# Side-chain replacements in a nanobody against a bacterial plasmid stabilization system protein

A helical glutamate, contacted by both CDR1 and CDR2 of the starting nanobody, marks the binding site on the target, a bacterial plasmid stabilization system protein. Around it, further acidic residues share a largely helical surface with aromatic and aliphatic side chains. All structures and binding effects described here are computed predictions, not laboratory measurements.

Target sequence: MKYNVFFLSDAEEDLYEIFNYKAKNDSVIKADKLLNNIEEVCKSLSNLPNKGHIPPELECISILDYKEIHHLPYRIIYQIINNNVYIHCILDGRRDIQEILLHRLLR

Starting nanobody (VHH): EVQLVESGGGLVQPGGSLTLSCAASGFIFRVFQFAWYRQAPGKKRELVAYIFMFGNTDYMKSVKGRFTISRDNAKNSVYLQMNSLRAEDTAVYYCAAAAKKGNPLYWGQGTLVTVSS

Modelled complex:
Amino acid sequence: MKYNVFFLSDAEEDLYEIFNYKAKNDSVIKADKLLNNIEEVCKSLSNLPNKGHIPPELECISILDYKEIHHLPYRIIYQIINNNVYIHCILDGRRDIQEILLHRLLR
Amino acid sequence: EVQLVESGGGLVQPGGSLTLSCAASGFIFRVFQFAWYRQAPGKKRELVAYIFMFGNTDYMKSVKGRFTISRDNAKNSVYLQMNSLRAEDTAVYYCAAAAKKGNPLYWGQGTLVTVSS
Repeated sequence: MKYNVFFLSDAEEDLYEIFNYKAKNDSVIKADKLLNNIEEVCKSLSNLPNKGHIPPELECISILDYKEIHHLPYRIIYQIINNNVYIHCILDGRRDIQEILLHRLLR
Repeated sequence: EVQLVESGGGLVQPGGSLTLSCAASGFIFRVFQFAWYRQAPGKKRELVAYIFMFGNTDYMKSVKGRFTISRDNAKNSVYLQMNSLRAEDTAVYYCAAAAKKGNPLYWGQGTLVTVSS
């Protein structure tokens, strides 16, 4: 059975910001390619939803119901509920993102 | 310059169908979210349908199941398919572009839809 993959509002805001940063600092063409690659990685979860690992920032505080995959340097945080994959965060992994994860995921 | 140009409005009988189109230019279409709003005479403008970057949608209760918002990134266009139209759907319909739901950045000039016998 294939899983449905949904980008949540926060994740789409992340992609908007990633696009604008990359377009400003590199090129629109490269920014578009980046978003296509991130989308492709996220949509691969429809066939292999459990291929991610628990984010270390959450595992260390015993929060085990989220998973992470990558398109380096970006970390993609998602949750599996029933037959659905929910993409919560798409964040630059070079940043300290612990506060962002806790704020978005545990509110 | 950013432009959103609506078309497809007109007079239609109750129970009829109509397709609204919104042609967008002046910004990178694929990273925006889009909405259709409407405003009836003497009423506040209200959100009718919303479409996210990757095609997920949200609808006001009274139009769910009757209206369908869609986007075509290749044509830089947003559509509203309106079926089973009712008199209360009479309004000026506006296309809007946003980076976040509830915060429209750009607006079209509107297209009038009249549902009347």

Residues are numbered sequentially along each chain, without an antibody numbering scheme, and the glutamate in question is target E12. Each mutant is made from, and compared with, the parent sequence, meaning the best design at that point.

## R30Y

If we introduce R30Y in CDR1, we see much looser predicted binding. Binder R30 forms a salt bridge with target D32, hydrogen-bonds to the D32 backbone and to N36, and lies against L35. The mutant has no reliable modelled pose, but the loss of a flexible, positively charged hydrogen-bond donor is a plausible cause.

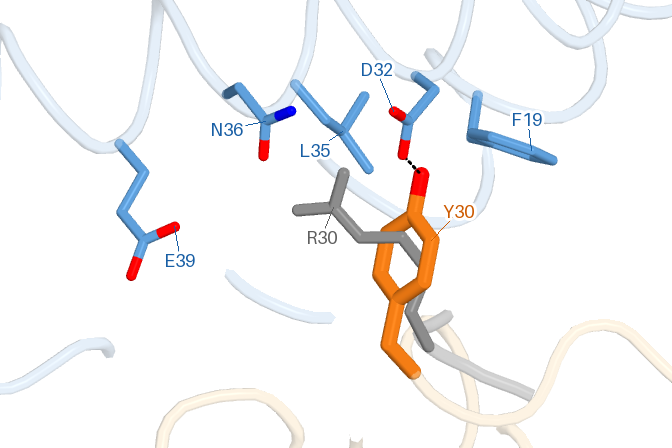
R30Y, with the old side chain in gray, the new one in orange, and target F19, D32, L35, N36 and E39 in blue. Here and below, any dashes link polar atoms that lie close in one sampled model; the text goes by what most predictions agree on, which may be fewer bonds.

## R30A

The binder is altered by R30A, and its predicted grip is greatly loosened. No dependable complex emerges. A methyl group can neither pair with target D32 nor donate a hydrogen bond to N36, which suggests that a small side chain is no substitute for the chemistry of arginine.

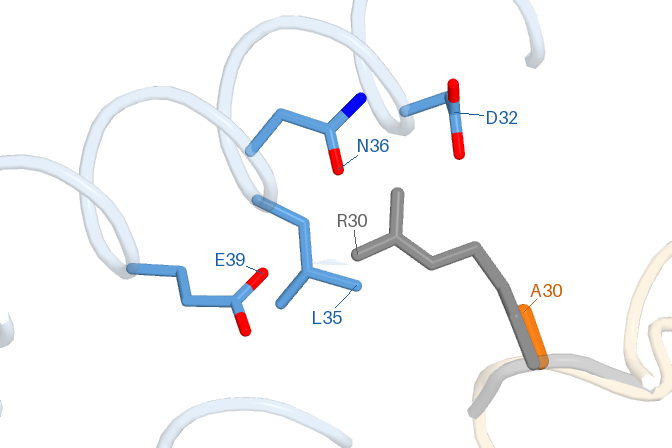
R30A beside target D32, L35, N36 and E39.

## M53V

Swap in M53V, in CDR2, and the nanobody ends up a weaker predicted binder. Binder M53 rests against target E12 and L15, and its backbone hydrogen-bonds to E12. The mutant's placement is uncertain; valine, shorter and branched near the backbone, may fit this space less well.

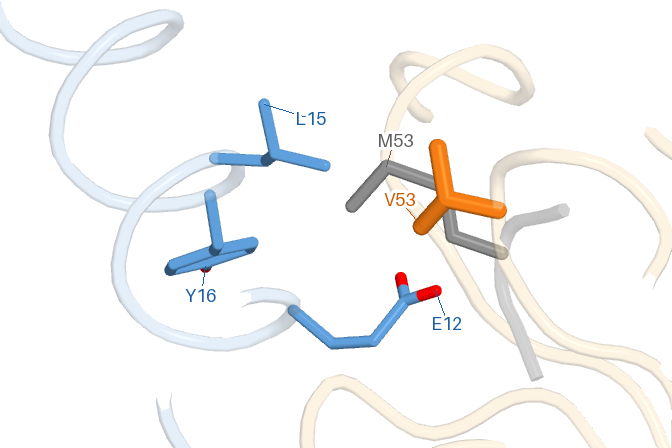
M53V with target E12, L15 and Y16.

## Q33R

Introducing Q33R in CDR1 gives much tighter predicted binding. Where glutamine hydrogen-bonds to target E12, arginine forms salt bridges with E12 and E13 and hydrogen-bonds to both the side chain and backbone of target S9. In CDR3, binder K100 gains a salt bridge to target E17, and binder K101 a backbone hydrogen bond to target E13. A long cation appears well matched to the adjacent glutamates. Q33R enters the parent sequence.

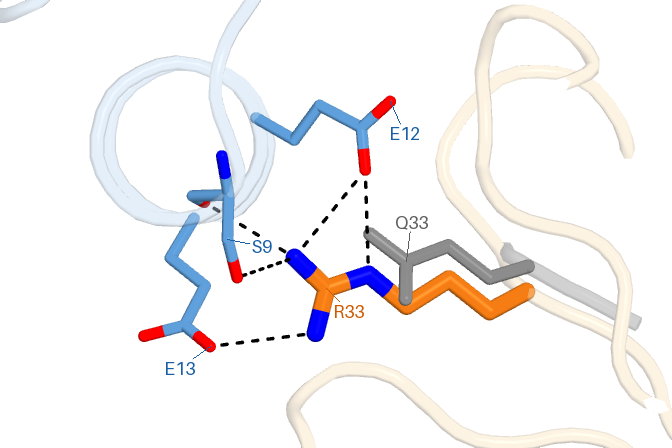
Q33R with target S9, E12 and E13.

## F54Y

The replacement F54Y alters CDR2 and tightens the modelled grip. Like phenylalanine, tyrosine sits against target F7, E12, L15 and E39, with a backbone hydrogen bond to E12. Its hydroxyl adds a hydrogen bond to E39, which probably accounts for the gain, even though the new bonds from binder K100 and K101 are lost. F54Y is carried forward with Q33R.

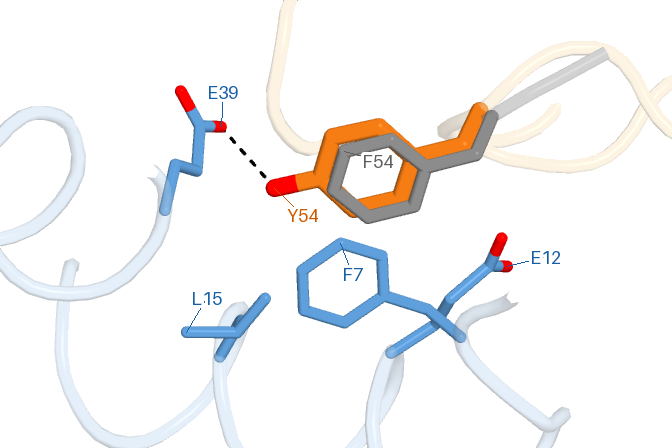
F54Y among target F7, E12, L15 and E39.

## R33D

With R33D swapped in, the nanobody is predicted to bind far more weakly. Binder R33 engages target S9, E12 and E13, whereas the mutant cannot be placed with confidence. Aspartate would bring a negative charge toward the glutamates, so repulsion is a likely explanation.

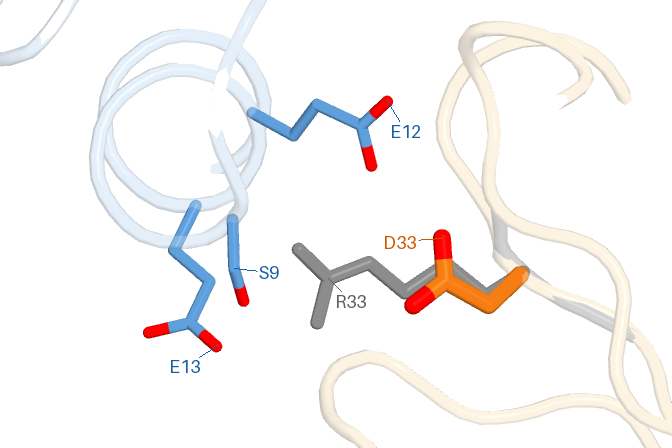
R33D laid onto the parent's pose, with target S9, E12 and E13.

## F52N

If we make the CDR2 replacement F52N, computed binding becomes much looser. The ring of binder F52 lies against target E12, and the mutant yields no trustworthy pose. Asparagine presumably lacks the broad surface needed to cover this part of the glutamate.

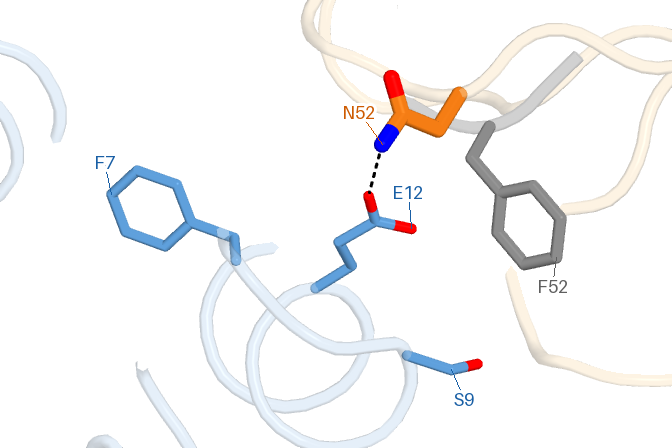
F52N near target F7, S9 and E12.

## F52S/M53L

CDR2 is altered by F52S/M53L, and the expected grip loosens greatly. In the parent sequence both residues touch target E12, and binder M53 also reaches target L15. The mutant's binding geometry is unresolved. Serine removes a ring and leucine adds a branch, but their effects cannot be separated here.

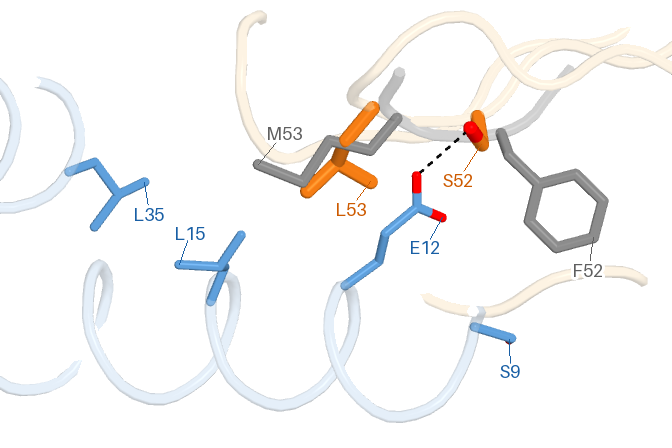
F52S/M53L with target S9, E12, L15 and L35.

## Y54W

Swap in Y54W and the result is a far weaker predicted binder. Binder Y54 fits among target F7, E12, L15 and E39, while the mutant has no well-defined position. Tryptophan may be too bulky for this space, and it lacks the hydroxyl that bonds to E39.

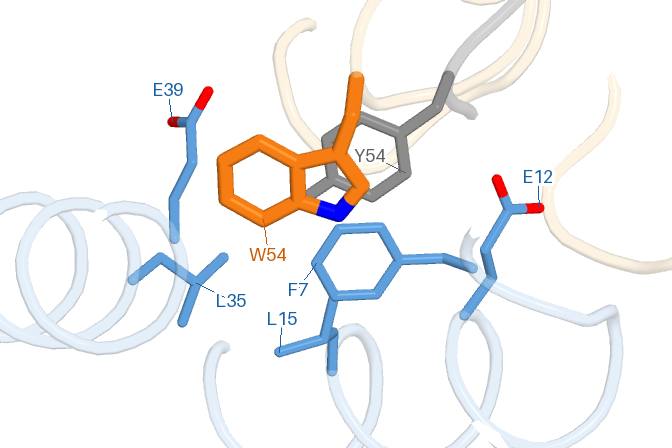
Y54W with target F7, E12, L15, L35 and E39.

## I28T/V31I

If we introduce I28T/V31I in CDR1, we see tighter predicted binding. Binder I28 touches target F19 and V28, and the smaller, more polar threonine retains only F19. At binder position 31, isoleucine meets target Y16 and F19 just as valine does. Its extra carbon may cover these rings more fully, but the contacts do not establish which replacement helps. Both join the parent sequence.

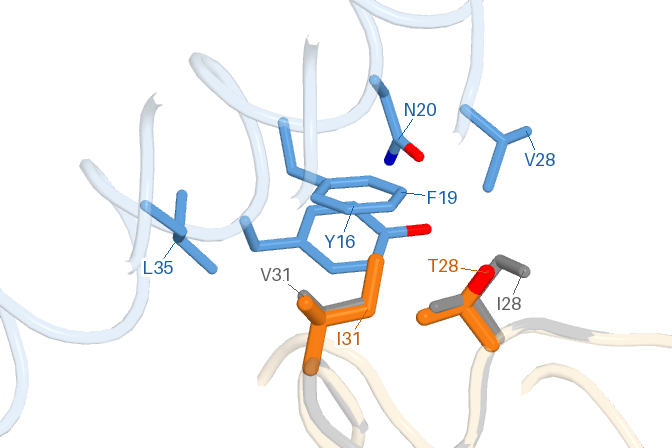
I28T/V31I with target Y16, F19, N20, V28 and L35.

## F52Y/A99R

The binder receives F52Y/A99R, in CDR2 and CDR3 respectively, and its modelled grip is loosened. Binder Y52 stays against target E12, while binder R99 keeps alanine's contact with target Y16 and adds a salt bridge to E13. However, binder R33 and K100 no longer lie closely against target E13, and binder M53 loses target L15. These losses may outweigh the added ion pair, although neither replacement can be blamed alone.

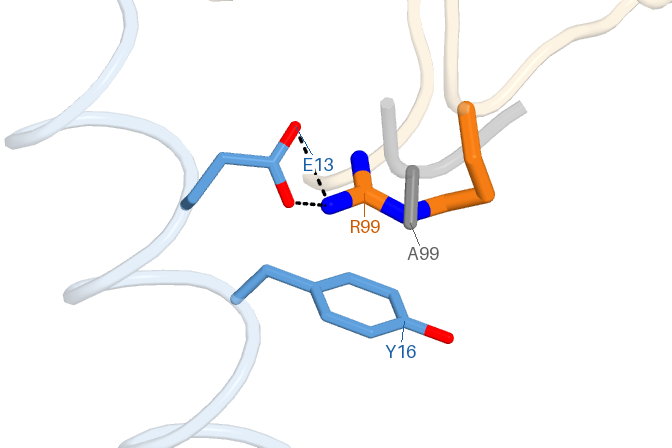
A99R with target E13 and Y16.

## R30E/A99R

Swapping in R30E/A99R leaves a much weaker predicted binder. In the current parent sequence, binder R30 pairs with target E39 as well as D32, and binder A99 touches target Y16. No reliable pose is obtained for the mutant. A glutamate facing those acids would probably be repelled, though A99R may also contribute.

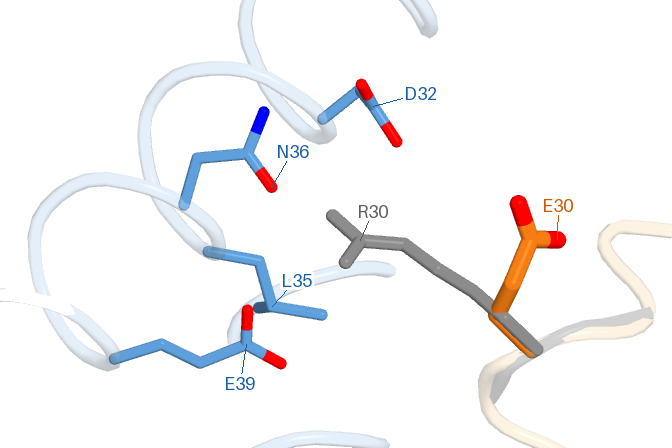
R30E laid onto the parent's pose, with target D32, L35, N36 and E39.

## I31M/K100H

On introducing I31M/K100H, in CDR1 and CDR3, we see much looser computed binding. Methionine keeps isoleucine's contacts with target Y16 and F19 and extends to L35; histidine, like lysine, rests on target E13. Binder K101 gains a backbone hydrogen bond to E13.

The losses lie elsewhere in CDR1: binder R30 gives up its bond to the target D32 backbone, binder F32 its contact with target Y16, and binder R33 its close packing against target E13. The loop may be seated less well, through either replacement or both.

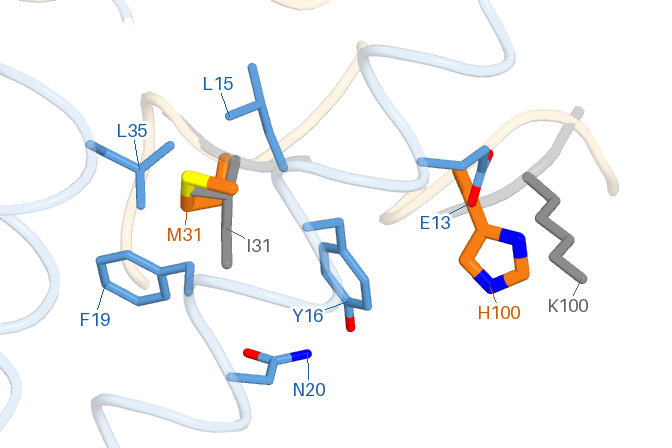
I31M/K100H with target E13, L15, Y16, F19, N20 and L35.

## R33H

Altering the binder by R33H loosens its predicted hold. Arginine's network with target S9, E12 and E13 shrinks to a hydrogen bond with E12, and binder F52 shifts its contact from target E12 to S9. Histidine, shorter and mostly neutral, seems unable to span the glutamates.

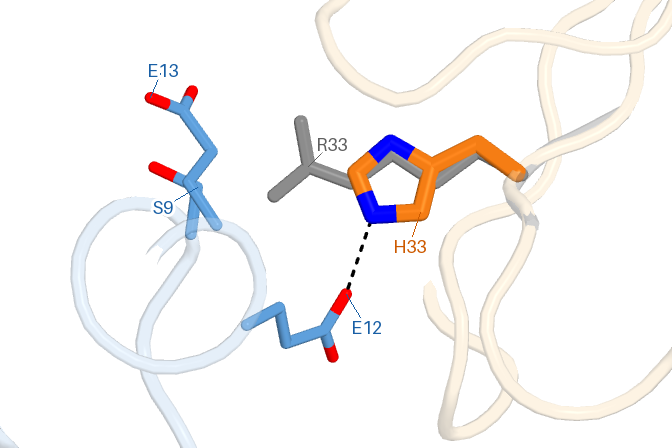
R33H with target S9, E12 and E13.

## R30F

Swap in R30F and the nanobody is expected to bind far more weakly. Its position on the target is uncertain. Phenylalanine could in principle cover target L35 as arginine does, but it cannot reproduce the polar bonds to D32, N36 and E39, which probably explains the decline.

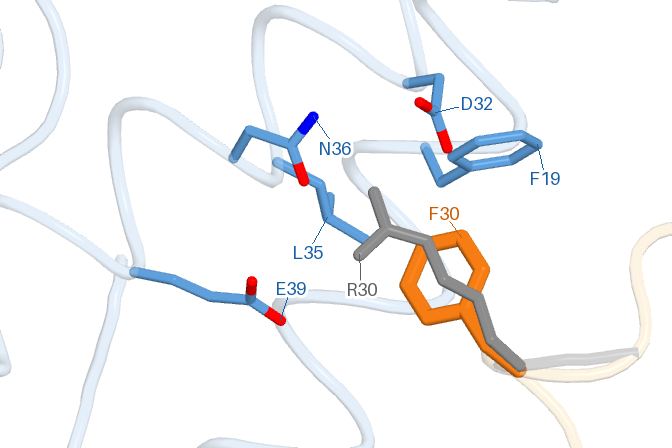
R30F laid onto the parent's pose, with target F19, D32, L35, N36 and E39.

## R30Y in the I28T/V31I/Q33R/F54Y background

If we introduce R30Y into the current parent sequence, predicted binding is looser. In this background the tyrosine can be placed: it lies against target F19, D32 and L35 and hydrogen-bonds to D32. Arginine's salt bridges and its bond to target N36 are absent, and binder M53 loses target L15. The ring and hydroxyl appear to compensate only in part.

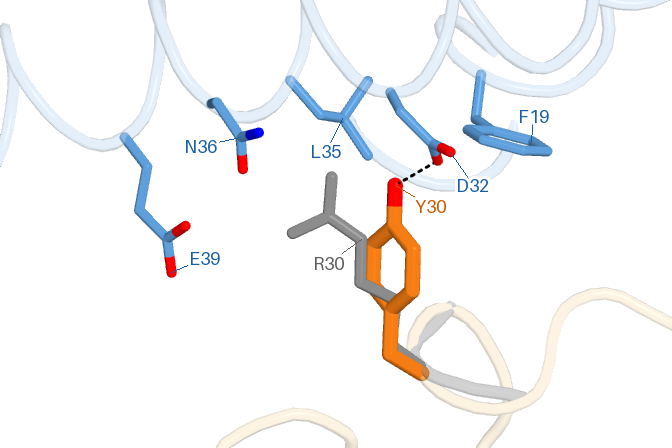
R30Y with target F19, D32, L35, N36 and E39.

## T28R/R30F

CDR1 is altered by T28R/R30F, and the computed grip is greatly loosened. Binder R28 keeps threonine's contact with target F19 and adds target V28, but forms no salt bridge. Binder F30 touches target F19 and D32 without any of the former polar bonds. An arginine at position 28 apparently cannot stand in for one at position 30.

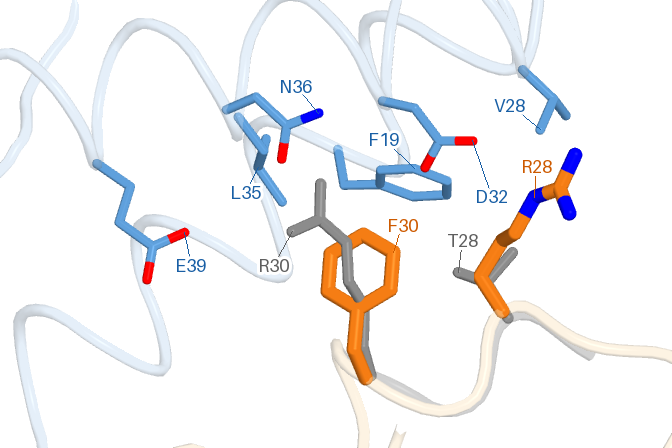
T28R/R30F with target F19, V28, D32, L35, N36 and E39.

## L105K

With L105K swapped into CDR3, the mutant is predicted to bind about as well as the parent sequence. Leucine and lysine alike only graze target Y16, so this position seems peripheral. The replacement is not carried forward.

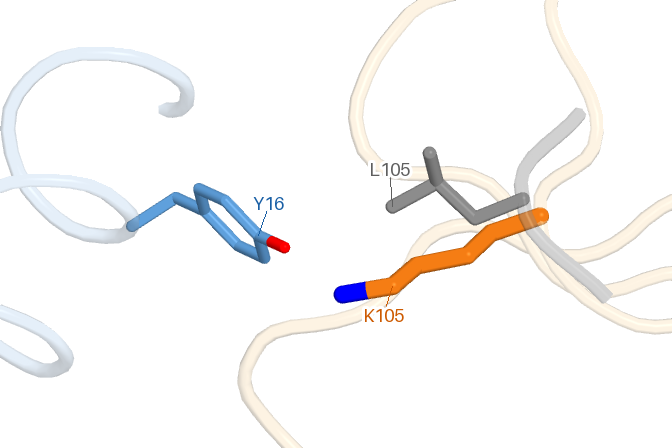
L105K near target Y16.

## The final design and what the target favors

The best design overall is I28T/V31I/Q33R/F54Y. It is predicted to bind far better than the starting nanobody, and its interface is modelled with confidence.

Final sequence: EVQLVESGGGLVQPGGSLTLSCAASGFTFRIFRFAWYRQAPGKKRELVAYIFMYGNTDYMKSVKGRFTISRDNAKNSVYLQMNSLRAEDTAVYYCAAAAKKGNPLYWGQGTLVTVSS

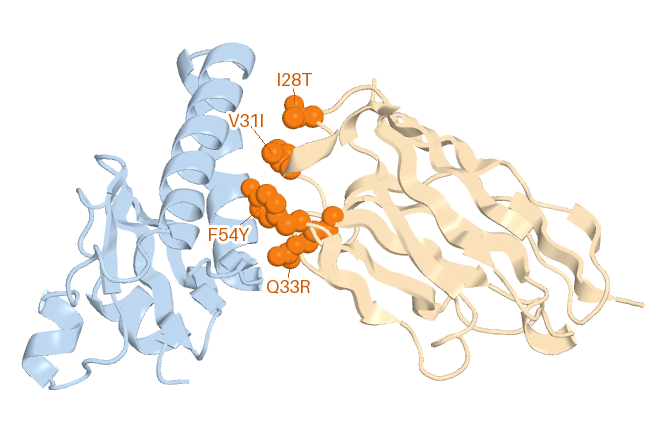
The whole final complex, with the target in pale blue, the binder in pale orange, and the side chains that differ from the start as orange spheres.

The predictions favor arginine opposite each acidic patch: binder R30 for target D32 and E39, with N36 alongside, and binder R33 for target E12 and E13, with S9 alongside. In CDR2 they favor F52 and M53 against target E12, and a tyrosine at position 54 that contacts target F7 and L15 while bonding to E39. The target's aromatic Y16 and F19 are best served by a largely nonpolar binder surface of T28, I31, F32 and A99, with T28 and I31 supported only as a pair. Binder K100 rests against target E13, and binder position 105 tolerates either leucine or lysine.

The predictions disfavor neutral or acidic substitutes for either arginine, small polar residues at binder position 52, valine at 53 and tryptophan at 54. F52Y/A99R and I31M/K100H are also disfavored as pairs, which suggests that an added contact is worth little on this target if it disturbs the existing fit of CDR1 and CDR2.